Biochemist: Which surface does the nanobody cover on this phage head-tail adaptor from a marine sediment metagenome?

The target sequence: MGISTRFLNRDVEVKRLTYSGTPKKGVFGVVATFKGYLRPLTEVQASANGFQFGQGFSLLADESADIKESDEITIEGKKYKVQGVANHDRGGLQHKRAILSLPEKQ

The starting nanobody: QVQLVESGGGLVQAGGSLRLSCAASRSISAGDDVGWYRQAPGKQRELVADIDGGGSTLYADSVKGRFTIARDNAKNTAYLQMNSLKPEDTAVYYCNAARFGPGLTELWGQGTQVTVSS

Computed backbone of the complex, before any changes:
């Protein structure tokens, strides 16, 4: 058995603004769902990214997860903004890691 | 240009032990998560163990109690102590460092082969 289901045990829903049609229109909606592992950033990590402590998270997911910077993520009813996604282009031997933030006021 | 170099892999009998090392060309800091991943032929890469800058560790269920991840920031090195090795632990083991700020940068090593004979 590969990565424990306990690691990737959160259901993750991704929403994104996409453009389609003629003429092109922006549509904000669900583009992906997948399993992920959510871990709070340490105080040092949050500070390095300009977040208050407790407002930053990392997400670990399979390499096939469709997640991009600026996406809206929902995990267990909470919404997060994707602040960045790791470069993972080395030989296809990787998973995805992302930095998420909670909105300060929603 | 930053590189991670794994060492310590090899052939070992079941029940044996190995210690993998991952050396970084620049410092590993409290803002870095360091991890070990493995990939067996024909399988997806899987997380084995991860340690954050505060020392919080994470282990795959399949290795919990047998493997221990540690880091020595003064030596820019992370370690994976692998005890009670089993044939199913056979894989290429990769070191990963994820730096959180500003932005997110990941570094990967080229991998080291671990082969556990029955």
């Amino acid at each position: 058995m590969g990565i424990s289901t306990r690691f990737l045990n959160r259901d993750v829903e991704v929403k994104r603004l996409t453009y389609s049609g003629t003429p092109k229109k922006g549509v904000f909606g669900v583009v992906a769902t997948f399993k992920g592992y959510l871990r709070p950033l340490t105080e040092v990590q949050a500070s390095a990214n300009g977040f208050q402590f407790g407002q930053g998270f990392s997400l670990l997911a399979d390499e096939s997860a469709d997640i991009k910077e600026s996406d809206e993520i929902t995990i267990e009813g909470k919404k997060y903004k994707v602040q960045g996604v790791a470069n993972h282009d080395r030989g296809g031997l990787q998973h995805k890691r992302a930095i998420l933030s909670l909105p300060e006021k929603q | 240009q930053v590189q991670l170099v794994e060492s310590g892999g090899g052939l070992v009998q079941a029940g044996g032990s190995l210690r993998l090392s991952c050396a970084a060309s620049r410092s590993i800091s409290a803002g870095d998560d360091v991890g070990w991943y493995r990939q067996a032929p024909g399988k997806q890469r899987e997380l084995v163990a991860d340690i954050d800058g505060g020392g919080s560790t994470l282990y795959a269920d399949s290795v919990k109690g047998r493997f221990t991840i540690a880091r020595d920031n003064a030596k820019n090195t992370a370690y994976l102590q692998m005890n009670s090795l089993k044939p199913e632990d056979t894989a290429v083991y990769y070191c990963n460092a994820a730096r959180f700020g500003p932005g997110l940068t990941e570094l990967w090593g080229q991998g080291t082969q671990v082969t556990v004979s029955s």

Structural biologist: A face of strands carrying the target's Y37, R39, S58, A86, R97 and I99, bordered by helical F7, Q45 and N49. Numbering runs sequentially along each chain, without an antibody scheme. Every structure and outcome here is a computed prediction, with no binding measurements behind it.

Biochemist: The first trial makes the replacement L58F in the binder's CDR2. Is that bad news for binding?

Structural biologist: Yes, predicted binding worsens. Leucine rests against the target's F7 and Y37, whereas the phenylalanine variant has no reliable pose. A rigid ring may fit poorly beside those aromatics. The start remains our working design.

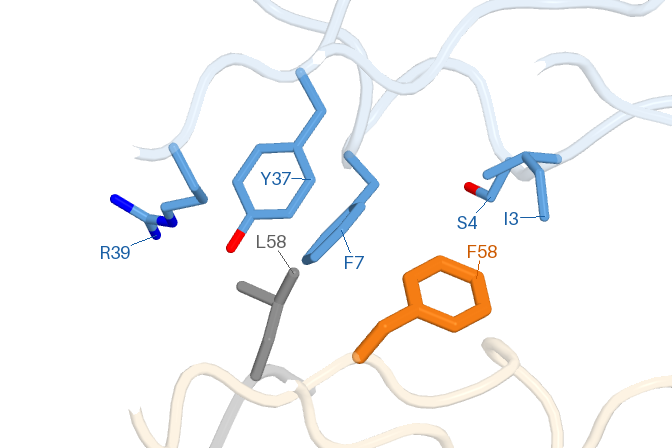
L58F near the target's F7, Y37 and R39, with the old side chain gray, the new one orange and target residues blue. Here and below, any dashes link polar atoms that lie close in one sampled model; the discussion ignores those that don't recur across predictions.

Biochemist: Would you keep or drop D50E, also in CDR2?

Structural biologist: Either way; predicted binding hardly shifts, so aspartate stays. It forms salt bridges with the target's R39 and R97. Glutamate preserves the charge, though its placement is uncertain.

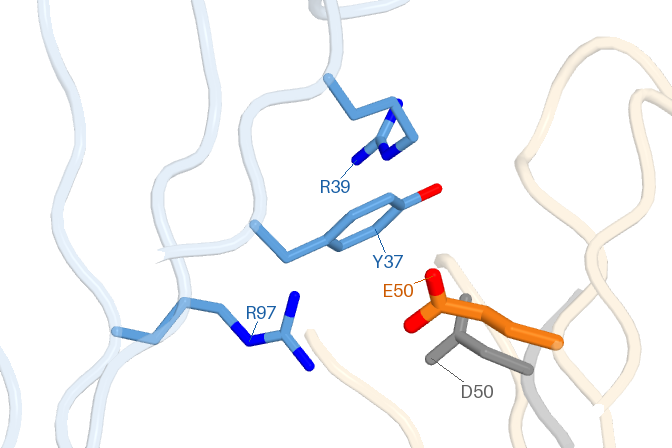
D50E with the target's Y37, R39 and R97.

Biochemist: G101S in CDR3: keep or toss?

Structural biologist: Either. Expected binding is about the same, and glycine stays. Both residues only graze the target's A48 and N49. The binder's framework R45 loses its contact with the target's Q94, apparently at little cost.

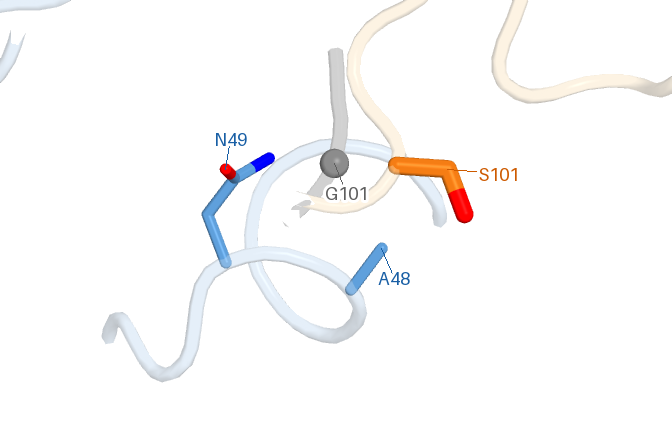
G101S with the target's A48 and N49.

Biochemist: Is G103R, further along that loop, bad news?

Structural biologist: Neither good nor bad in the prediction, so it isn't adopted. Glycine brushes the target's N49 and I99, and arginine finds no lasting partner.

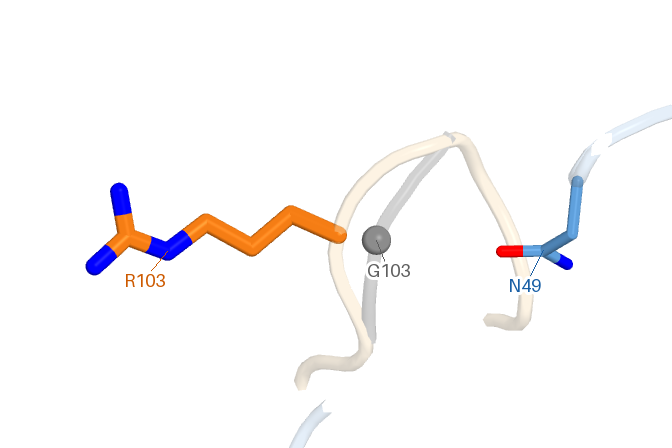
G103R with the target's N49.

Biochemist: Would you keep the G101H variant?

Structural biologist: Either way; modelled binding barely moves, and we stay with glycine. There is little contact with the target's A48 and N49 to lose, although histidine's own position is unresolved.

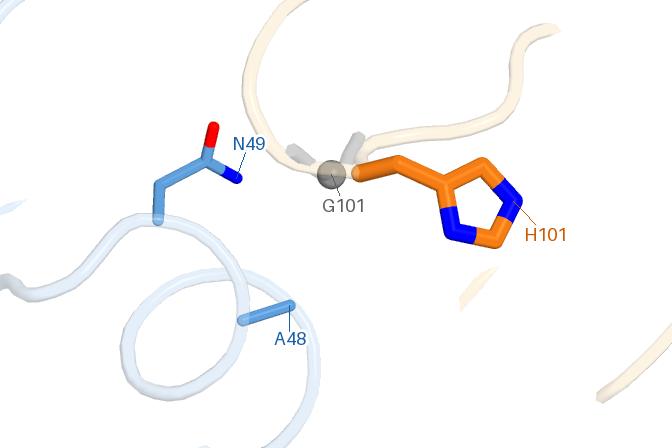
G101H with the target's A48 and N49.

Biochemist: L58Y: keep or toss?

Structural biologist: Toss; predicted binding worsens. Leucine's fit against the target's F7 and Y37 gives way to an uncertain pose. As with phenylalanine, I suspect the ring is too bulky.

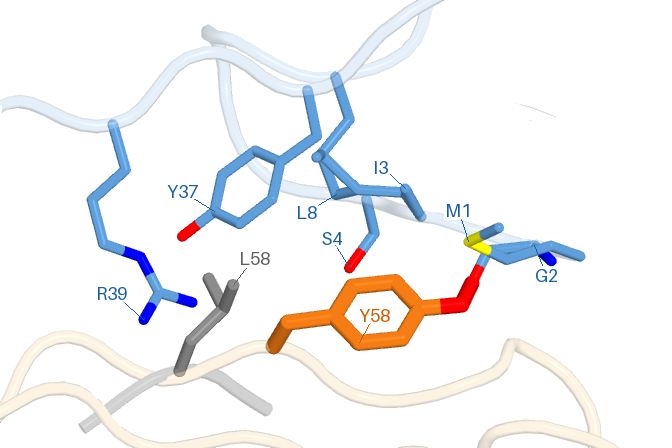
L58Y with target residues including I3, Y37 and R39.

Biochemist: Is F100E in CDR3 bad news?

Structural biologist: Yes, binding is expected to suffer. Phenylalanine nestles among the target's L41, Q45, S58, R97 and I99, while its backbone hydrogen-bonds to N49. Glutamate yields no dependable pose, and probably cannot replace that broad nonpolar surface.

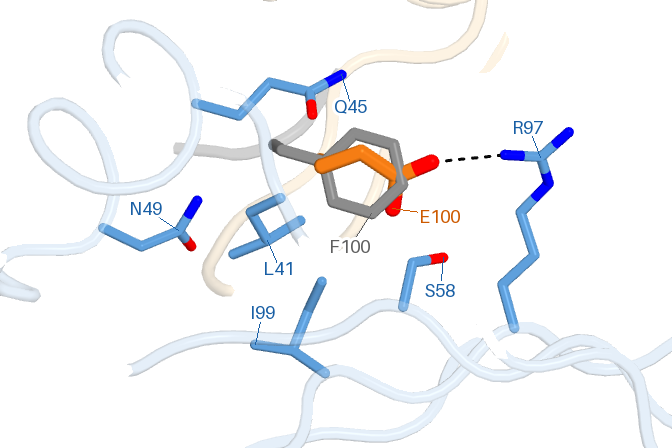
F100E with the target's L41, Q45, S58, R97 and I99.

Biochemist: Would you keep or drop G31I in CDR1?

Structural biologist: Drop it; predicted binding suffers. Glycine skims the target's V44 and Q45, and the isoleucine variant cannot be placed reliably. Branching so near the backbone might strain the loop, but the contacts don't settle it.

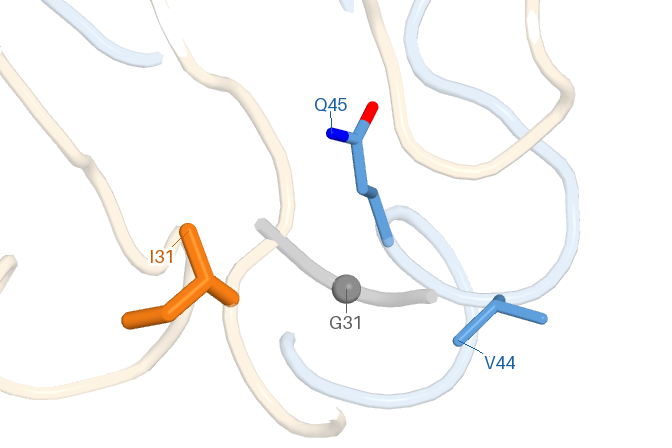
G31I laid onto the earlier design's pose, with the target's V44 and Q45.

Biochemist: D50K/G101P: keep or toss?

Structural biologist: Toss; computed binding worsens, and the pose is unclear. Lysine puts a positive charge where aspartate paired with the target's R39 and R97, while proline stiffens the loop beside A48 and N49. Either could be responsible.

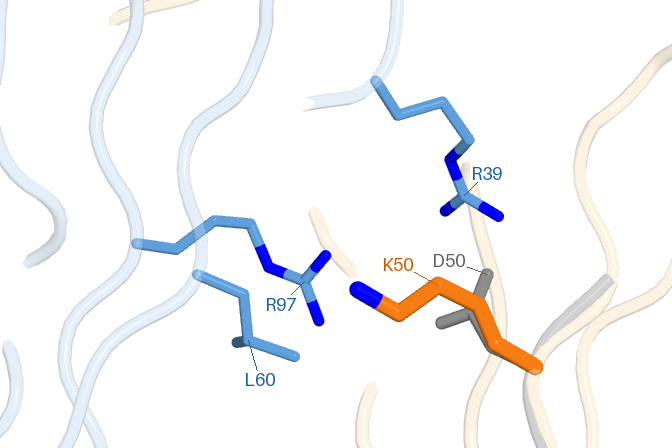
D50K laid onto the earlier design's pose, with the target's R39, L60 and R97.

Biochemist: Is F100R bad news?

Structural biologist: Yes, predicted binding falls, with no trustworthy pose. The ring that lay against the target's L41 and I99 becomes a cation near R97. Since both charges fare badly here, the site probably prefers an uncharged group.

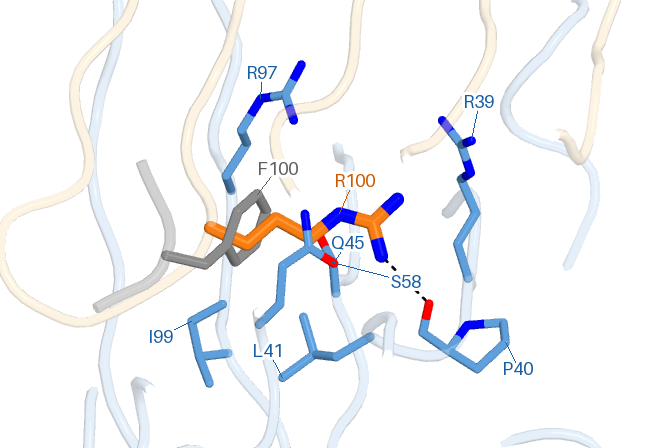
F100R with target residues including R39, L41, R97 and I99.

Biochemist: Would you keep or drop L104I in CDR3?

Structural biologist: Keep it; predicted binding improves, making this the working design. Leucine touches the target's A86 and R97, and isoleucine extends that contact to A98 and I99. The atoms are the same, so their arrangement presumably fits this strand surface better.

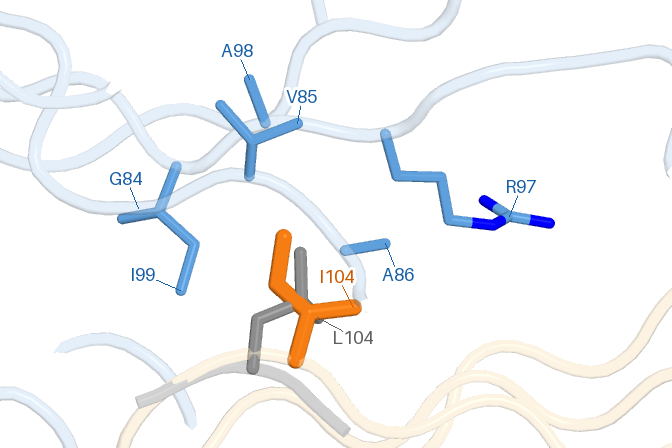
L104I with the target's A86, R97, A98 and I99.

Biochemist: D50E/G101K: keep or toss?

Structural biologist: Toss; modelled binding worsens. In the working design, D50 pairs only with the target's R39. Glutamate reaches R97 too, and lysine leans on A48, which glycine only grazed. These added contacts don't explain the decline.

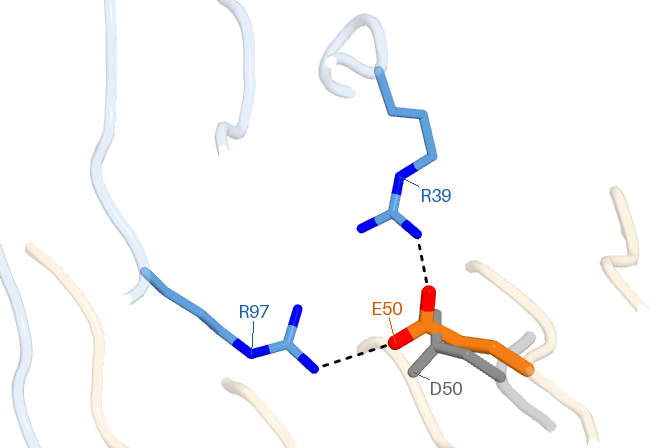
D50E with the target's R39 and R97.

Biochemist: Is G31L/F100W bad news?

Structural biologist: Yes, predicted binding is far worse. The pair adds bulk at the glycine beside the target's V44 and Q45, and at the ring between L41 and I99. Without a credible pose, I can't assign the loss to either.

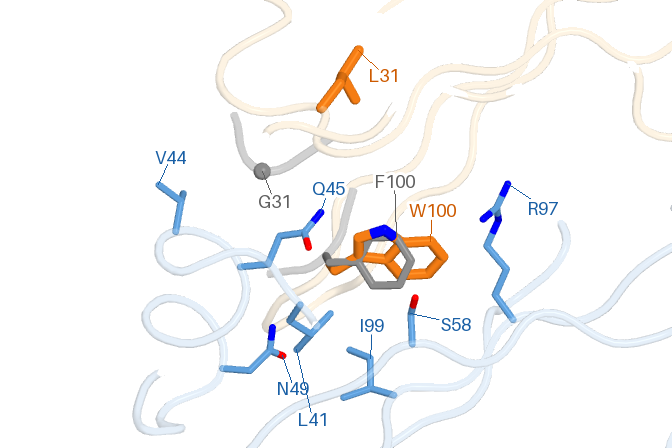
G31L/F100W laid onto the earlier design's pose, with target residues including V44, Q45, R97 and I99.

Biochemist: Would you keep or drop L58M/Y59I/F100Y/I104M?

Structural biologist: Drop it; expected binding suffers badly. The binder's Y59 had no steady contact, but the others all pressed on the target: L58 on F7 and Y37, F100 around L41, and I104 around A86. Flexible methionines or the added hydroxyl might disturb that packing, but the pose is uncertain and no cause is isolated.

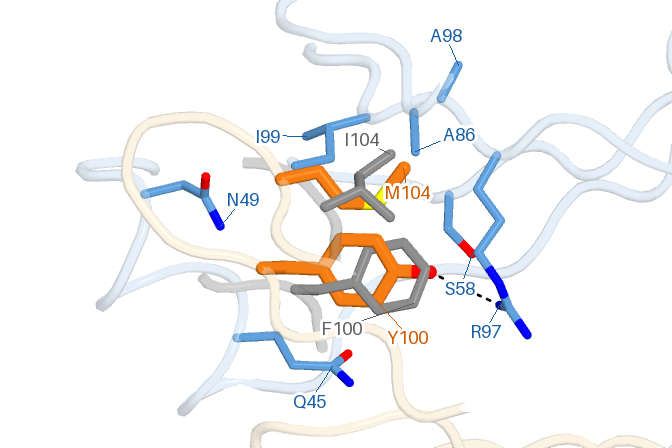
F100Y/I104M with target residues including S58, A86, R97 and I99.

Biochemist: L58I/G101K: keep or toss?

Structural biologist: Keep; predicted binding improves, and both enter the working design. Isoleucine retains leucine's contacts with the target's F7 and Y37 and also meets R39. Lysine makes no persistent contact, where glycine brushed A48 and N49. That suggests a better aliphatic fit at binder position 58, though neither replacement appears alone.

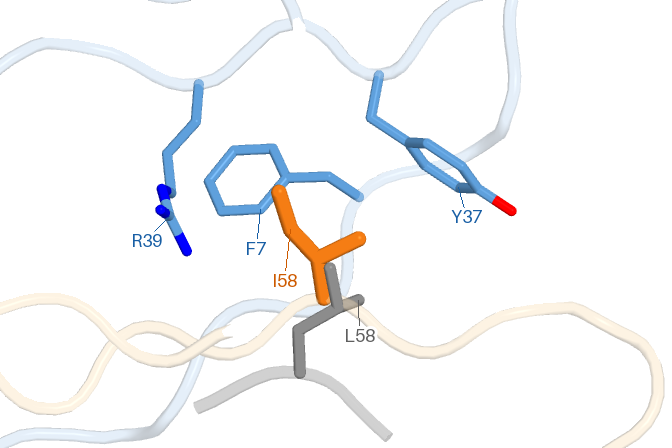
L58I with the target's F7, Y37 and R39.

Biochemist: Is G31L/D52R/Y59D/F100W bad news?

Structural biologist: No, it's good news for predicted binding, and all four join the working design. L31 retains glycine's backbone hydrogen bond to the target's Q45 and adds packing against V44 and Q45. W100 preserves the phenylalanine's contacts and reaches the target's R97, which that ring no longer touched in the preceding design.

In CDR2, D52 simply lay against the target's T42. R52 stretches along R39, T42 and Q45 and hydrogen-bonds to S58 and the P40 backbone, despite the like charge of R39. D59 loses tyrosine's faint touch on the target's Y37.

The pose also shifts. The binder's A30 and P102 gain contact with the target's V44 and N49 respectively. Binder L47 trades the target's Y37 and L60 for F7, and binder D33 loses a salt bridge to R97. Since G31L/F100W did so poorly earlier, its effect seems to depend on the surrounding residues, perhaps R52, but no single replacement can take the credit.

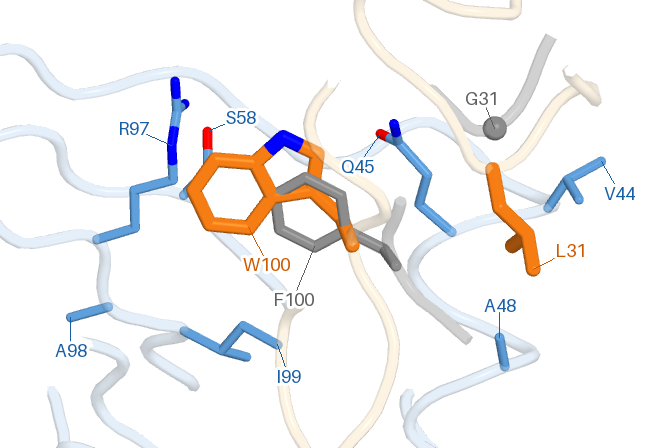
G31L/F100W with target residues including V44, Q45, S58, R97 and I99.

Biochemist: Would you keep or drop E106Q in CDR3?

Structural biologist: Drop it; predicted binding falls sharply. Glutamate lies against the target's H88 and R97, hydrogen-bonds to H95 and forms a salt bridge with R97. Glutamine has nearly the same shape yet gives no convincing pose, so the negative charge is probably what matters.

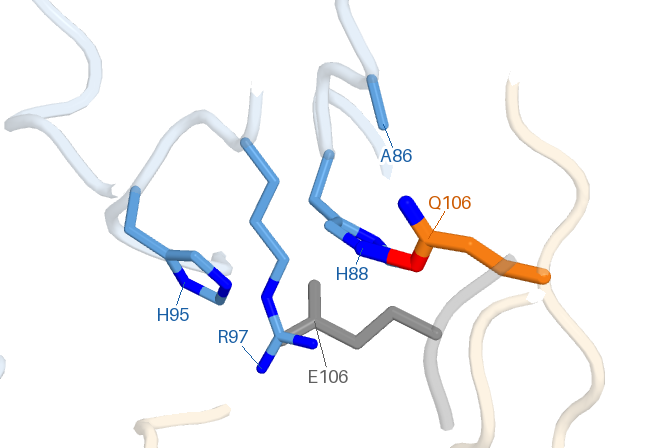
E106Q with the target's A86, H88, H95 and R97.

Biochemist: P102I in CDR3: keep or toss?

Structural biologist: Keep; computed binding improves, and it joins the working design. Proline only rested on the target's N49. Isoleucine also reaches Q83 and I99 and makes a backbone hydrogen bond to N49, plausibly helped by the amide hydrogen that proline lacks. The binder's framework W108 gains contact with the target's L93 too.

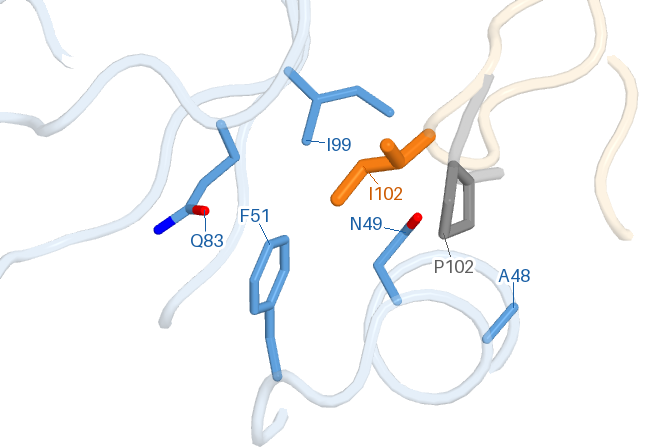
P102I with the target's N49, F51, Q83 and I99.

Biochemist: Which design comes out best overall?

Structural biologist: The one carrying G31L/D52R/L58I/Y59D/F100W/G101K/P102I/L104I. Its predicted binding is far better than the start's, and its interface is modelled with confidence.

Its sequence: QVQLVESGGGLVQAGGSLRLSCAASRSISALDDVGWYRQAPGKQRELVADIRGGGSTIDADSVKGRFTIARDNAKNTAYLQMNSLKPEDTAVYYCNAARWKIGITELWGQGTQVTVSS

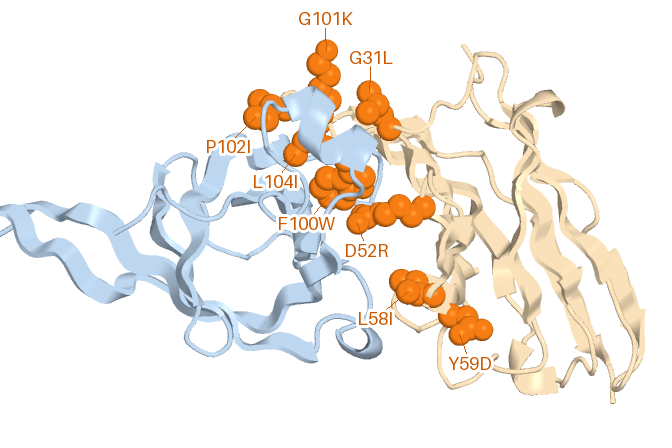
The whole final complex, with the target pale blue, the binder pale orange and side chains that differ from the start as orange spheres.

Biochemist: So what does this target want from a binder?

Structural biologist: The predictions favor nonpolar packing around the target's I99, with acids facing its arginines. In CDR3, that means an aromatic at 100, isoleucines at 102 and 104, and glutamate at 106 to pair with the target's R97. The binder's D33 and D50 meet the target's R39, and a branched aliphatic at binder position 58 suits the target's F7 and Y37. Binder L31, R52 and W100 are favored as a set, accompanied by D59, while positions 101 and 103 contribute little direct contact.

On the binder, the predictions argue against aromatics at 58, charges at 100, isoleucine at 31 and losing the charge at 106. Reversing the charge at 50 is also suspect, though it appears only alongside another replacement.